Amino acid swaps in a minibinder for an SRPBCC family protein

The target is an SRPBCC family protein from a Gammaproteobacteria bacterium, or possibly one domain of it.

Target sequence: MAKASVVNEFEVDPNLLWGKVKQFNNMHEHLPSMITSCELQGTGQGAKRICGTENGPILETLQLLDDANMTLEYSIDNEDAPMPVSNYLGTVSVKKLADQQAEFTWSAVFEPKGMPEAEVVAMLEGAFNALQASLVESV

The binder is a helical protein of 81 residues.

Starting sequence: SILEILEKALERSKDYSPEMRELIERLKRAAEEVEENGGLGENGEERIKELEERLRENKYYSIFTKGLIKDIIRLIKRYSQ

In silico complex, binder last:
């Protein structure tokens, strides 16, 4: 199992940031060149997110939603997803450091597929950094 | 800072050709100029335009790599407003 992980601090209200993160939607607003559409079926734990791409859909499930610890886990469910990964489990968390200071962690464990592990890790960590920046800006 | 994080998102230079790495380094410098000067300036806008053209024509990078760089460019432009 390979791992990708980014941890950054931002000057932002941690509860407002978590409010955006836990919605588990709108990926096409944050990475519109990679993701062309985003549909959420259900809300909260067990919700399914369908992210469209030029090469087919990425089907995701919100496996765990832990409001108390401002943490969620999600999986990519379709093995034919246009991603160089299999057995993917992502984790996103926010930690309050102060009223206007948050620690934002985004990580995943996975098996690399069709691409060298180091290249997949670099791609994912780049995407995690970009997602963090976009989500924080939207607060 | 958000710009520092966007620069981190570009930390894929070892995966790029020397030509693309040079363009990516110029984009990183443009992001620094936004933080220092409150905008991209004419030179920063030119560097971004050149990178966008190179990405469009490139046949070696995956759709994910291209898409990610395009999205980082978009975020830098938006933050610079």
């Amino acid at each position: 199992m390979a791992k990708a992980s980014v941890v950054n601090e931002f000057e932002v209200d941690p509860n407002l940031l978590w409010g955006k993160v836990k919605q588990f939607n709108n990926m096409h607003e944050h990475l519109p060149s990679m993701i062309t559409s985003c549909e959420l079926q259900g809300t909260g734990q067990g919700a399914k997110r369908i992210c469209g791409t030029e090469n087919g859909p990425i089907l995701e499930t919100l496996q765990l939603l832990d409001d108390a610890n401002m943490t969620l886990e999600y999986s990519i469910d379709n093995e034919d997803a246009p991603m160089p990964v299999s057995n993917y489990l992502g984790t996103v968390s926010v930690k309050k450091l102060a009223d206007q200071q948050a620690e934002f962690t985004w990580s995943a464990v996975f098996e690399p597929k069709g691409m060298p592990e180091a290249e997949v890790v670099a791609m994912l960590e780049g995407a995690f950094n970009a997602l963090q920046a976009s989500l924080v800006e939207s607060v | 800072s958000i710009l520092e994080i966007l620069e981190k998102a570009l930390e894929r230079s070892k995966d790029y050709s020397p030509e693309m790495r040079e363009l990516i380094e110029r984009l990183k410098r443009a992001a620094e100029e936004v933080e220092e000067n409150g905008g991209l300036g004419e030179n920063g806008e030119e560097r971004i335009k050149e990178l966008e053209e190179r990405l469009r024509e490139n046949k070696y990078y995956s759709i994910f790599t291209k898409g990610l760089i395009k999205d980082i460019i978009r975020l830098i432009k938006r933050y610079s407003q």

The site centres on the target helix spanning Ala122 to Glu137, flanked by a strand carrying Asn8 and Phe10 and by loops at Leu31–Met34 and Pro82–Pro84. Binder helices 1 and 4 lie against it. All structures and effects here are computed, so real binding may differ.

Each mutant is built from the best design so far, called the parent sequence. Swapped residues always belong to the binder, and the partners they touch to the target.

Mutant 1. The swaps are I2M, R74E and Y79H. Ile2 rests on target Ala133, Arg74 hydrogen-bonds to the His30 backbone, and Tyr79 grazes Glu137. Our model estimates that binding diminishes greatly, and finds no reliable placement. Reversing the charge at position 74, near an acidic target surface, may contribute.

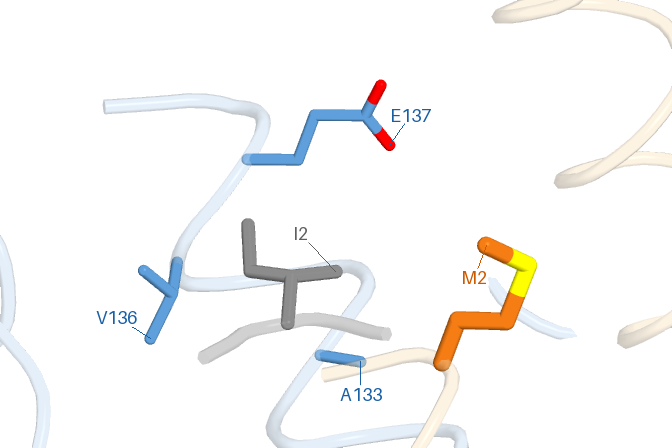
I2M beside target Ala133, Val136 and Glu137, with the old side chain gray, the new one orange and target residues blue. Each close-up shows one of several predicted models, with close polar atoms joined by dashes; the discussion ignores those that don't recur across predictions.

Mutant 2. A9V is paired with I63L. Ala9 lies against target Gly126 and Asn129, while Ile63 brushes Glu54 and Asn55. We would expect far weaker binding than the parent's, as no dependable complex forms. Glycine lets a neighbouring helix approach closely, so a branched valine opposite it may not fit.

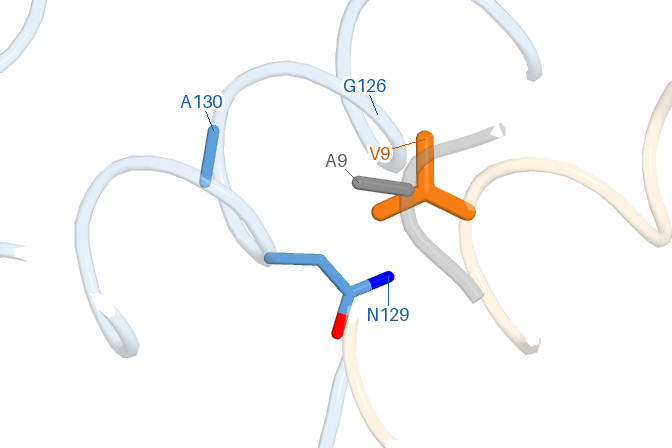
A9V with target Gly126, Asn129 and Ala130.

Mutant 3. This mutant combines I2F, F64L and I72L. Ile2 touches target Ala133, Ile72 skims Ala130, and Phe64 nestles among Met34, Pro82, Met83, Pro84 and Met123. Per the model, affinity probably falls sharply. The binder's position becomes uncertain, perhaps because leucine cannot cover this hydrophobic patch as a flat ring does.

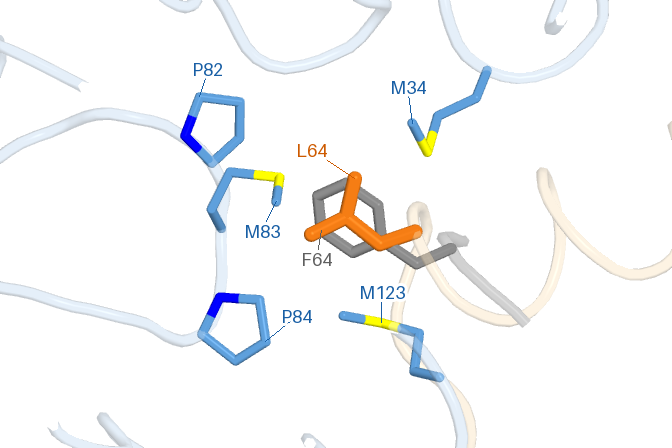
F64L with target Met34, Pro82, Met83, Pro84 and Met123.

Mutant 4. I2Y, R12W and R74V replace residues touching target Ala133, Ala122 and His30–Pro32, respectively. All told, predicted binding is much weaker, with no settled arrangement. Two rigid aromatic rings could crowd helix 1 off the target, although valine may share the blame.

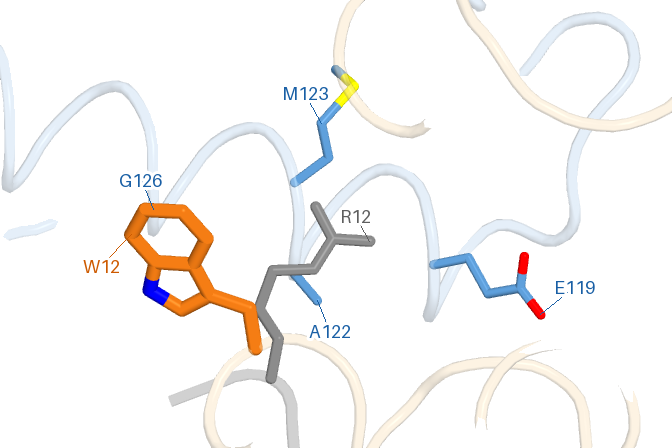
R12W with target Glu119, Ala122, Met123 and Gly126.

Mutant 5. I5T, R12S and S13L all fall in helix 1. Ile5 contacts target Asn8, Phe10 and Asn129, Arg12 leans on Ala122, and Ser13 has no regular partner. There is reason to expect stronger binding, and this becomes the parent sequence. Thr5 adds Ala133 to its contacts, Ser12 hydrogen-bonds to the backbone of Ala122 and Gly126, and Leu13 grazes Ala122 and Met123. Smaller side chains at 5 and 12 may seat the helix more closely, though no swap is tested alone.

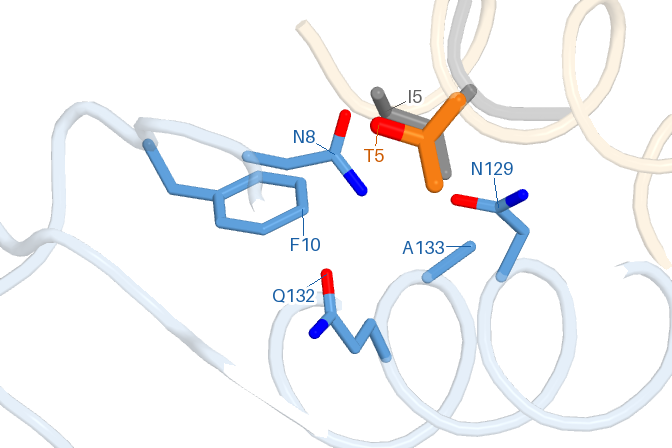
I5T with target Asn8, Phe10, Asn129 and Ala133.

Mutant 6. The swaps are Y60D, G67L and Y79Q. Tyr60 makes no lasting target contact, Gly67 barely reaches Ser33 and Met34, and Tyr79 lies against Glu137. Our model estimates a boost in binding, and all three are kept. Leu67 now packs against target Ser33 and Met34, plausibly filling a gap, and Gln79 hydrogen-bonds to Glu137. Asp60 gains no partner. Leucine also suits a helix better than glycine does.

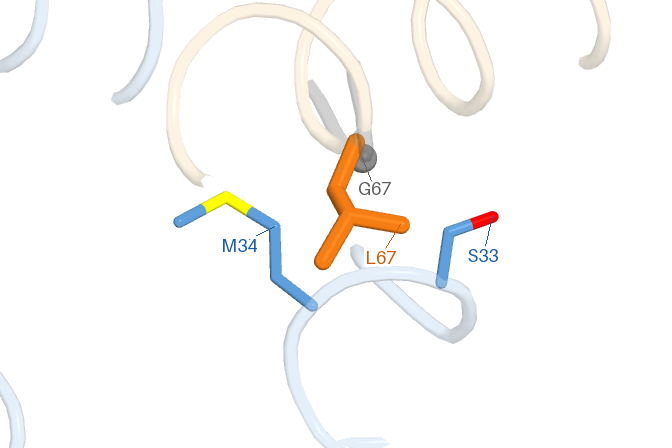
G67L with target Ser33 and Met34.

Mutant 7. S12D, Y16P and F64I come together. Ser12 and Tyr16 hydrogen-bond to the target backbone at Ala122 and Glu119, respectively, and Phe64 covers its proline and methionine patch. We would expect binding far below the parent's, since the model cannot place the binder securely. Aspartate and proline are poor donors for backbone carbonyls, and isoleucine lacks the ring, so any of the three could be responsible.

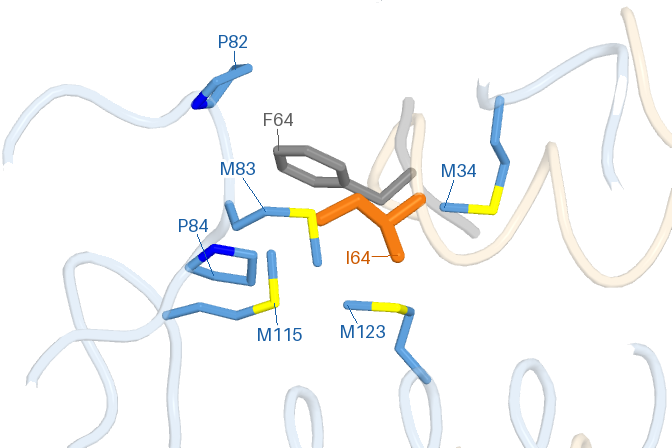
F64I with target Pro82, Met83, Pro84, Met115 and Met123.

Mutant 8. L68F, K70R and D71G alter helix 4. Leu68 contacts target Met34, Gly126 and Ala127, Lys70 touches Ser33, and Asp71 hydrogen-bonds to Ser33 and the Ser33–Met34 backbone. Per the model, affinity probably drops steeply, leaving no clear binding position. Glycine cannot reproduce those side-chain bonds, and phenylalanine may be too large.

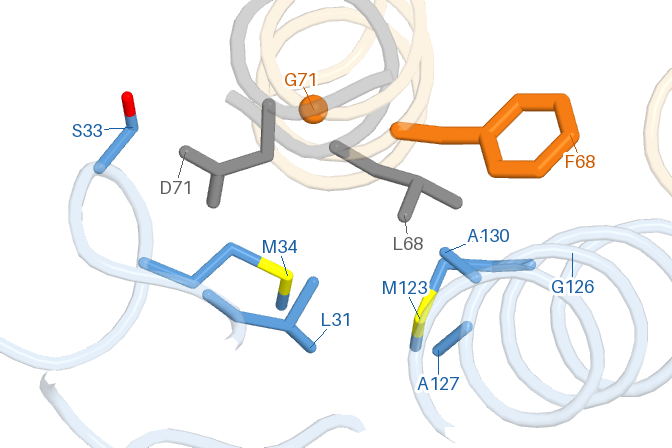
L68F and D71G with target Ser33, Met34, Gly126 and Ala127.

Mutant 9. L13I accompanies K28I. Leu13 lightly touches target Ala122 and Met123, while Lys28, in helix 2, has no steady partner. All told, the mutant is predicted to bind more strongly, and it becomes the parent sequence. Ile13 sits more firmly on Ala122, whereas Ile28 stays clear of the target. This small contact change does not fully explain the gain.

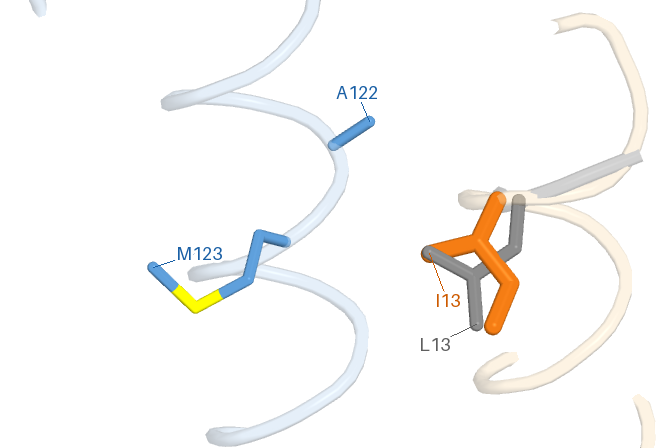
L13I with target Ala122 and Met123.

Mutant 10. The swaps are A9S, S12L and K70H. Ala9 faces target Gly126, Ser12 bonds to the backbone of Ala122 and Gly126, and Lys70 brushes Ser33. There is reason to expect much weaker binding, with no trustworthy complex. Leucine removes a hydroxyl and adds bulk where the helices meet, a possible cause.

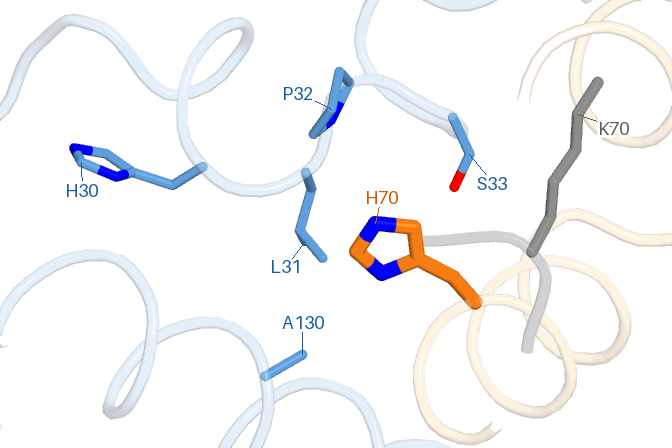
K70H with target His30, Pro32 and Ser33.

Mutant 11. F64L, R74P and L75K replace residues resting on the target's hydrophobic patch, on His30–Pro32, and on Ala130 and Ser134, respectively. Our model estimates a large loss of binding and offers no firm placement. Besides the missing ring, proline probably disrupts helix 4, and lysine brings charge to a nonpolar contact.

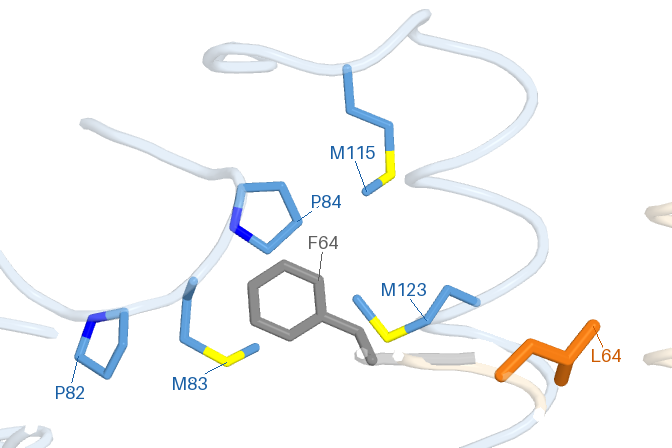
F64L with target Pro82, Met83, Pro84, Met115 and Met123.

Mutant 12. This mutant carries L6F, Y16I and D71S. Leu6 touches target Ala133, Tyr16 bonds to the Ala118–Glu119 backbone, and Asp71 grips the Ser33 loop. We would expect far weaker binding than the parent's, and the complex is poorly defined. Serine, short and uncharged, may be unable to hold the loop as aspartate does.

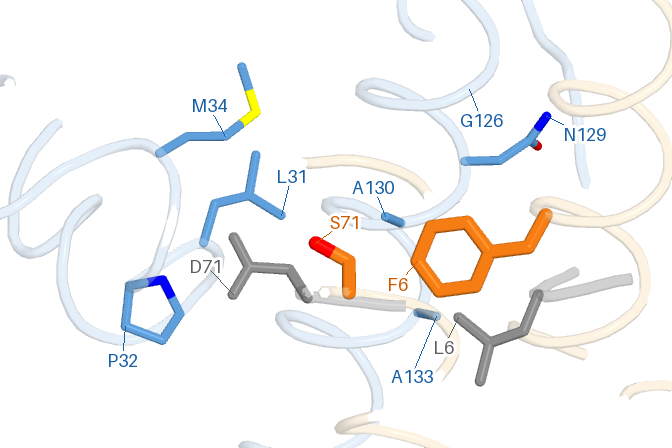
D71S and L6F with target Leu31, Pro32, Met34 and Ala133.

Mutant 13. T5R is combined with R74E. Thr5 fits against target Phe10, Asn129 and Ala133, and Arg74 meets His30 and Pro32. Per the model, affinity probably declines severely, with no convincing arrangement. Arginine may crowd position 5, but R74E also appears in mutant 1 and remains a suspect.

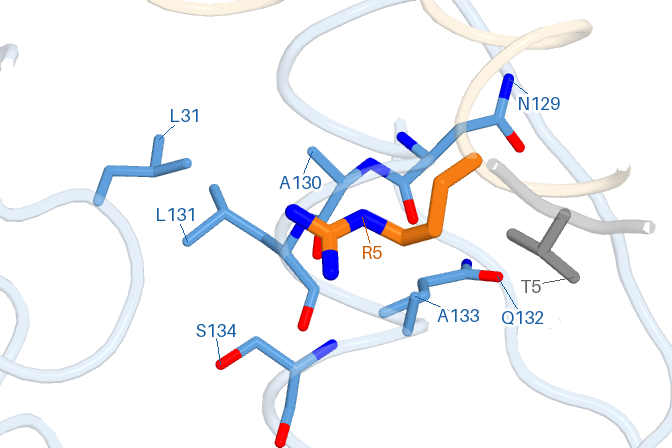
T5R with target Asn129, Gln132 and Ala133.

Mutant 14. The swaps are I13L, Y16E and Q79R. Ile13 rests on target Ala122, Tyr16 contacts Ala118, Glu119 and Ala122, and Gln79 hydrogen-bonds to Glu137. All told, predicted binding is about the same, and the parent stays. Leu13 loosens its contact and Glu16 has no steady partner, while Arg79 forms a salt bridge with Glu137. Either gains offset losses or these positions matter little.

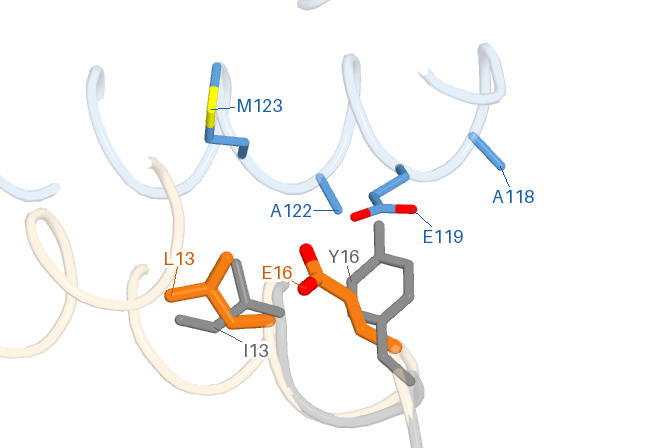
Y16E and I13L with target Ala118, Glu119, Ala122 and Met123.

Mutant 15. S12W and D71R replace residues bonded to the target backbone, at Ala122 and Gly126 and at Ser33 and Met34, respectively. There is reason to expect far weaker binding, as the binder finds no definite position. Both newcomers are bulky, and arginine, a hydrogen-bond donor, cannot take over aspartate's likely role as an acceptor.

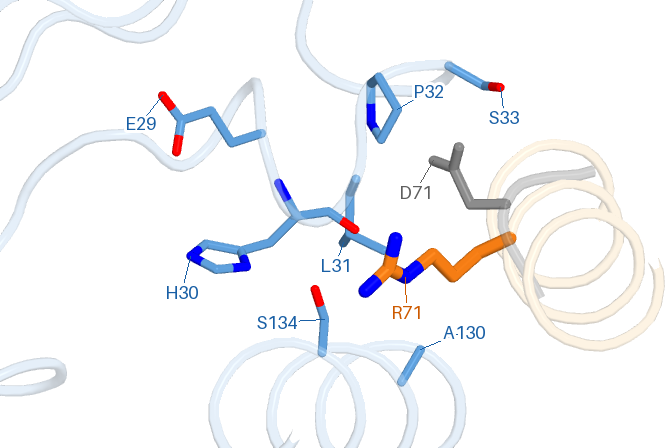
D71R with target His30, Leu31, Pro32 and Ser33.

Mutant 16. This mutant combines L68H, D71N and R78I. Leu68 lies over target Gly126 and Ala127, Asp71 holds the Ser33 loop, and Arg78 forms a salt bridge with Glu137. Our model estimates greatly diminished binding, without a reliable complex. Asparagine keeps aspartate's shape, hinting that charge matters, but the polar histidine or the lost salt bridge could equally be at fault.

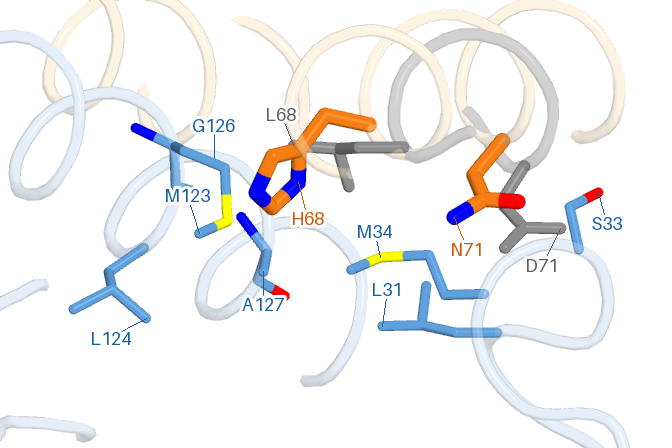
D71N and L68H with target Ser33, Met34, Gly126 and Ala127.

Mutant 17. The swaps are L67M, R74Q and R78K. Leu67 touches target Ser33 and Met34, Arg74 bonds to His30, and Arg78 pairs with Glu137. We would expect binding on par with the parent sequence, which is retained. Met67 and Lys78 preserve the old contacts, but Gln74 leaves the target and binder Gln79 loses its hydrogen bond. The His30 bond thus seems dispensable, so its loss alone is unlikely to explain earlier results.

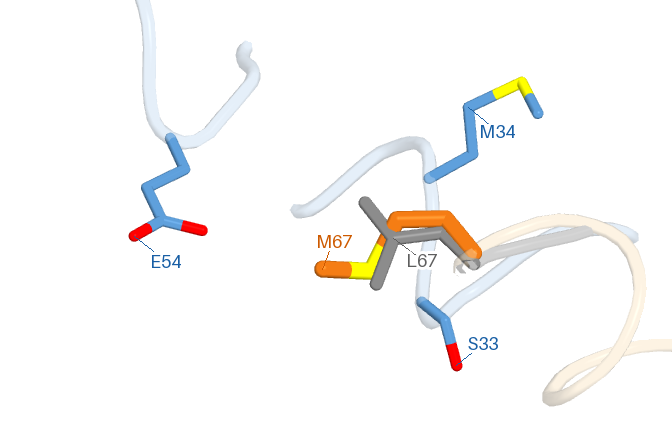
L67M with target Ser33, Met34 and Glu54.

Mutant 18. K8L is paired with D71Y. Lys8 hydrogen-bonds to target Asn8 and the Val7 backbone, and Asp71 to the Ser33 loop. Per the model, affinity probably falls a long way, and placement is uncertain. Leucine's side chain cannot hydrogen-bond, and tyrosine is likely too large for aspartate's niche.

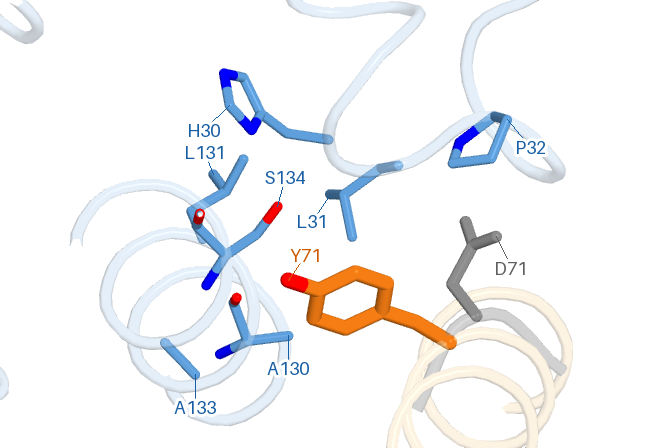
D71Y with target His30, Leu31, Pro32 and Ala130.

Mutant 19. L68A accompanies R78K. Leu68 covers target Gly126 and Ala127, and Arg78 pairs with Glu137. All told, the mutant is predicted to bind more weakly and is set aside. Ala68 only grazes Met123 and Ala127, and binder Ser12 loses its bonds to the target backbone. Lys78 keeps the salt bridge, as in mutant 17, so the space left by leucine is the likelier cause.

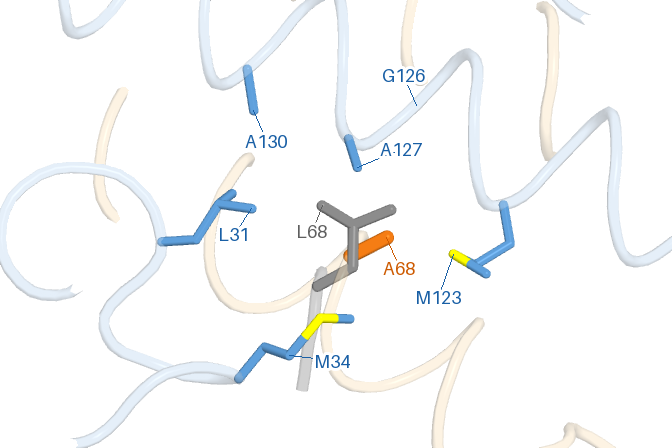
L68A with target Met123, Gly126 and Ala127.

The best design is mutant 9, which carries I5T, R12S, S13I, K28I, Y60D, G67L and Y79Q. Its interface is confidently modelled, and its predicted binding is far stronger than the starting design's.

Final sequence: SILETLEKALESIKDYSPEMRELIERLIRAAEEVEENGGLGENGEERIKELEERLRENKDYSIFTKLLIKDIIRLIKRQSQ

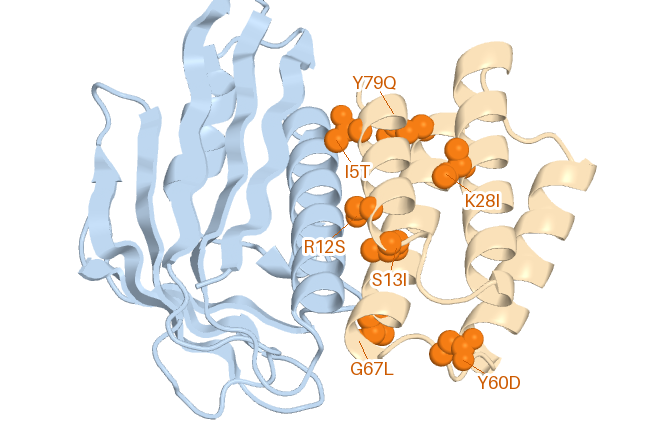
The final complex, with the target pale blue, the binder pale orange and side chains changed from the start as orange spheres.

Because swaps come in groups, lessons about single positions are inferences. On binder helix 4, the predictions favor an aromatic ring at 64 for the target's proline and methionine patch, leucine at 68 over Gly126 and Ala127, and aspartate at 71 for the Ser33 loop. Leucine or methionine suits 67, and leucine suits 75. Target Glu137 pairs well with arginine or lysine at 78 and glutamine or arginine at 79.

On helix 1, the predictions favor compact side chains against the target helix: threonine at 5, alanine at 9 and serine at 12, with isoleucine or leucine at 13. The contacts of binder Tyr16 and Arg74 appear less essential. The changes to avoid are replacing Phe64 or Asp71, shrinking Leu68, adding bulky hydrophobic groups at 9 or 12, and placing glutamate or proline at 74.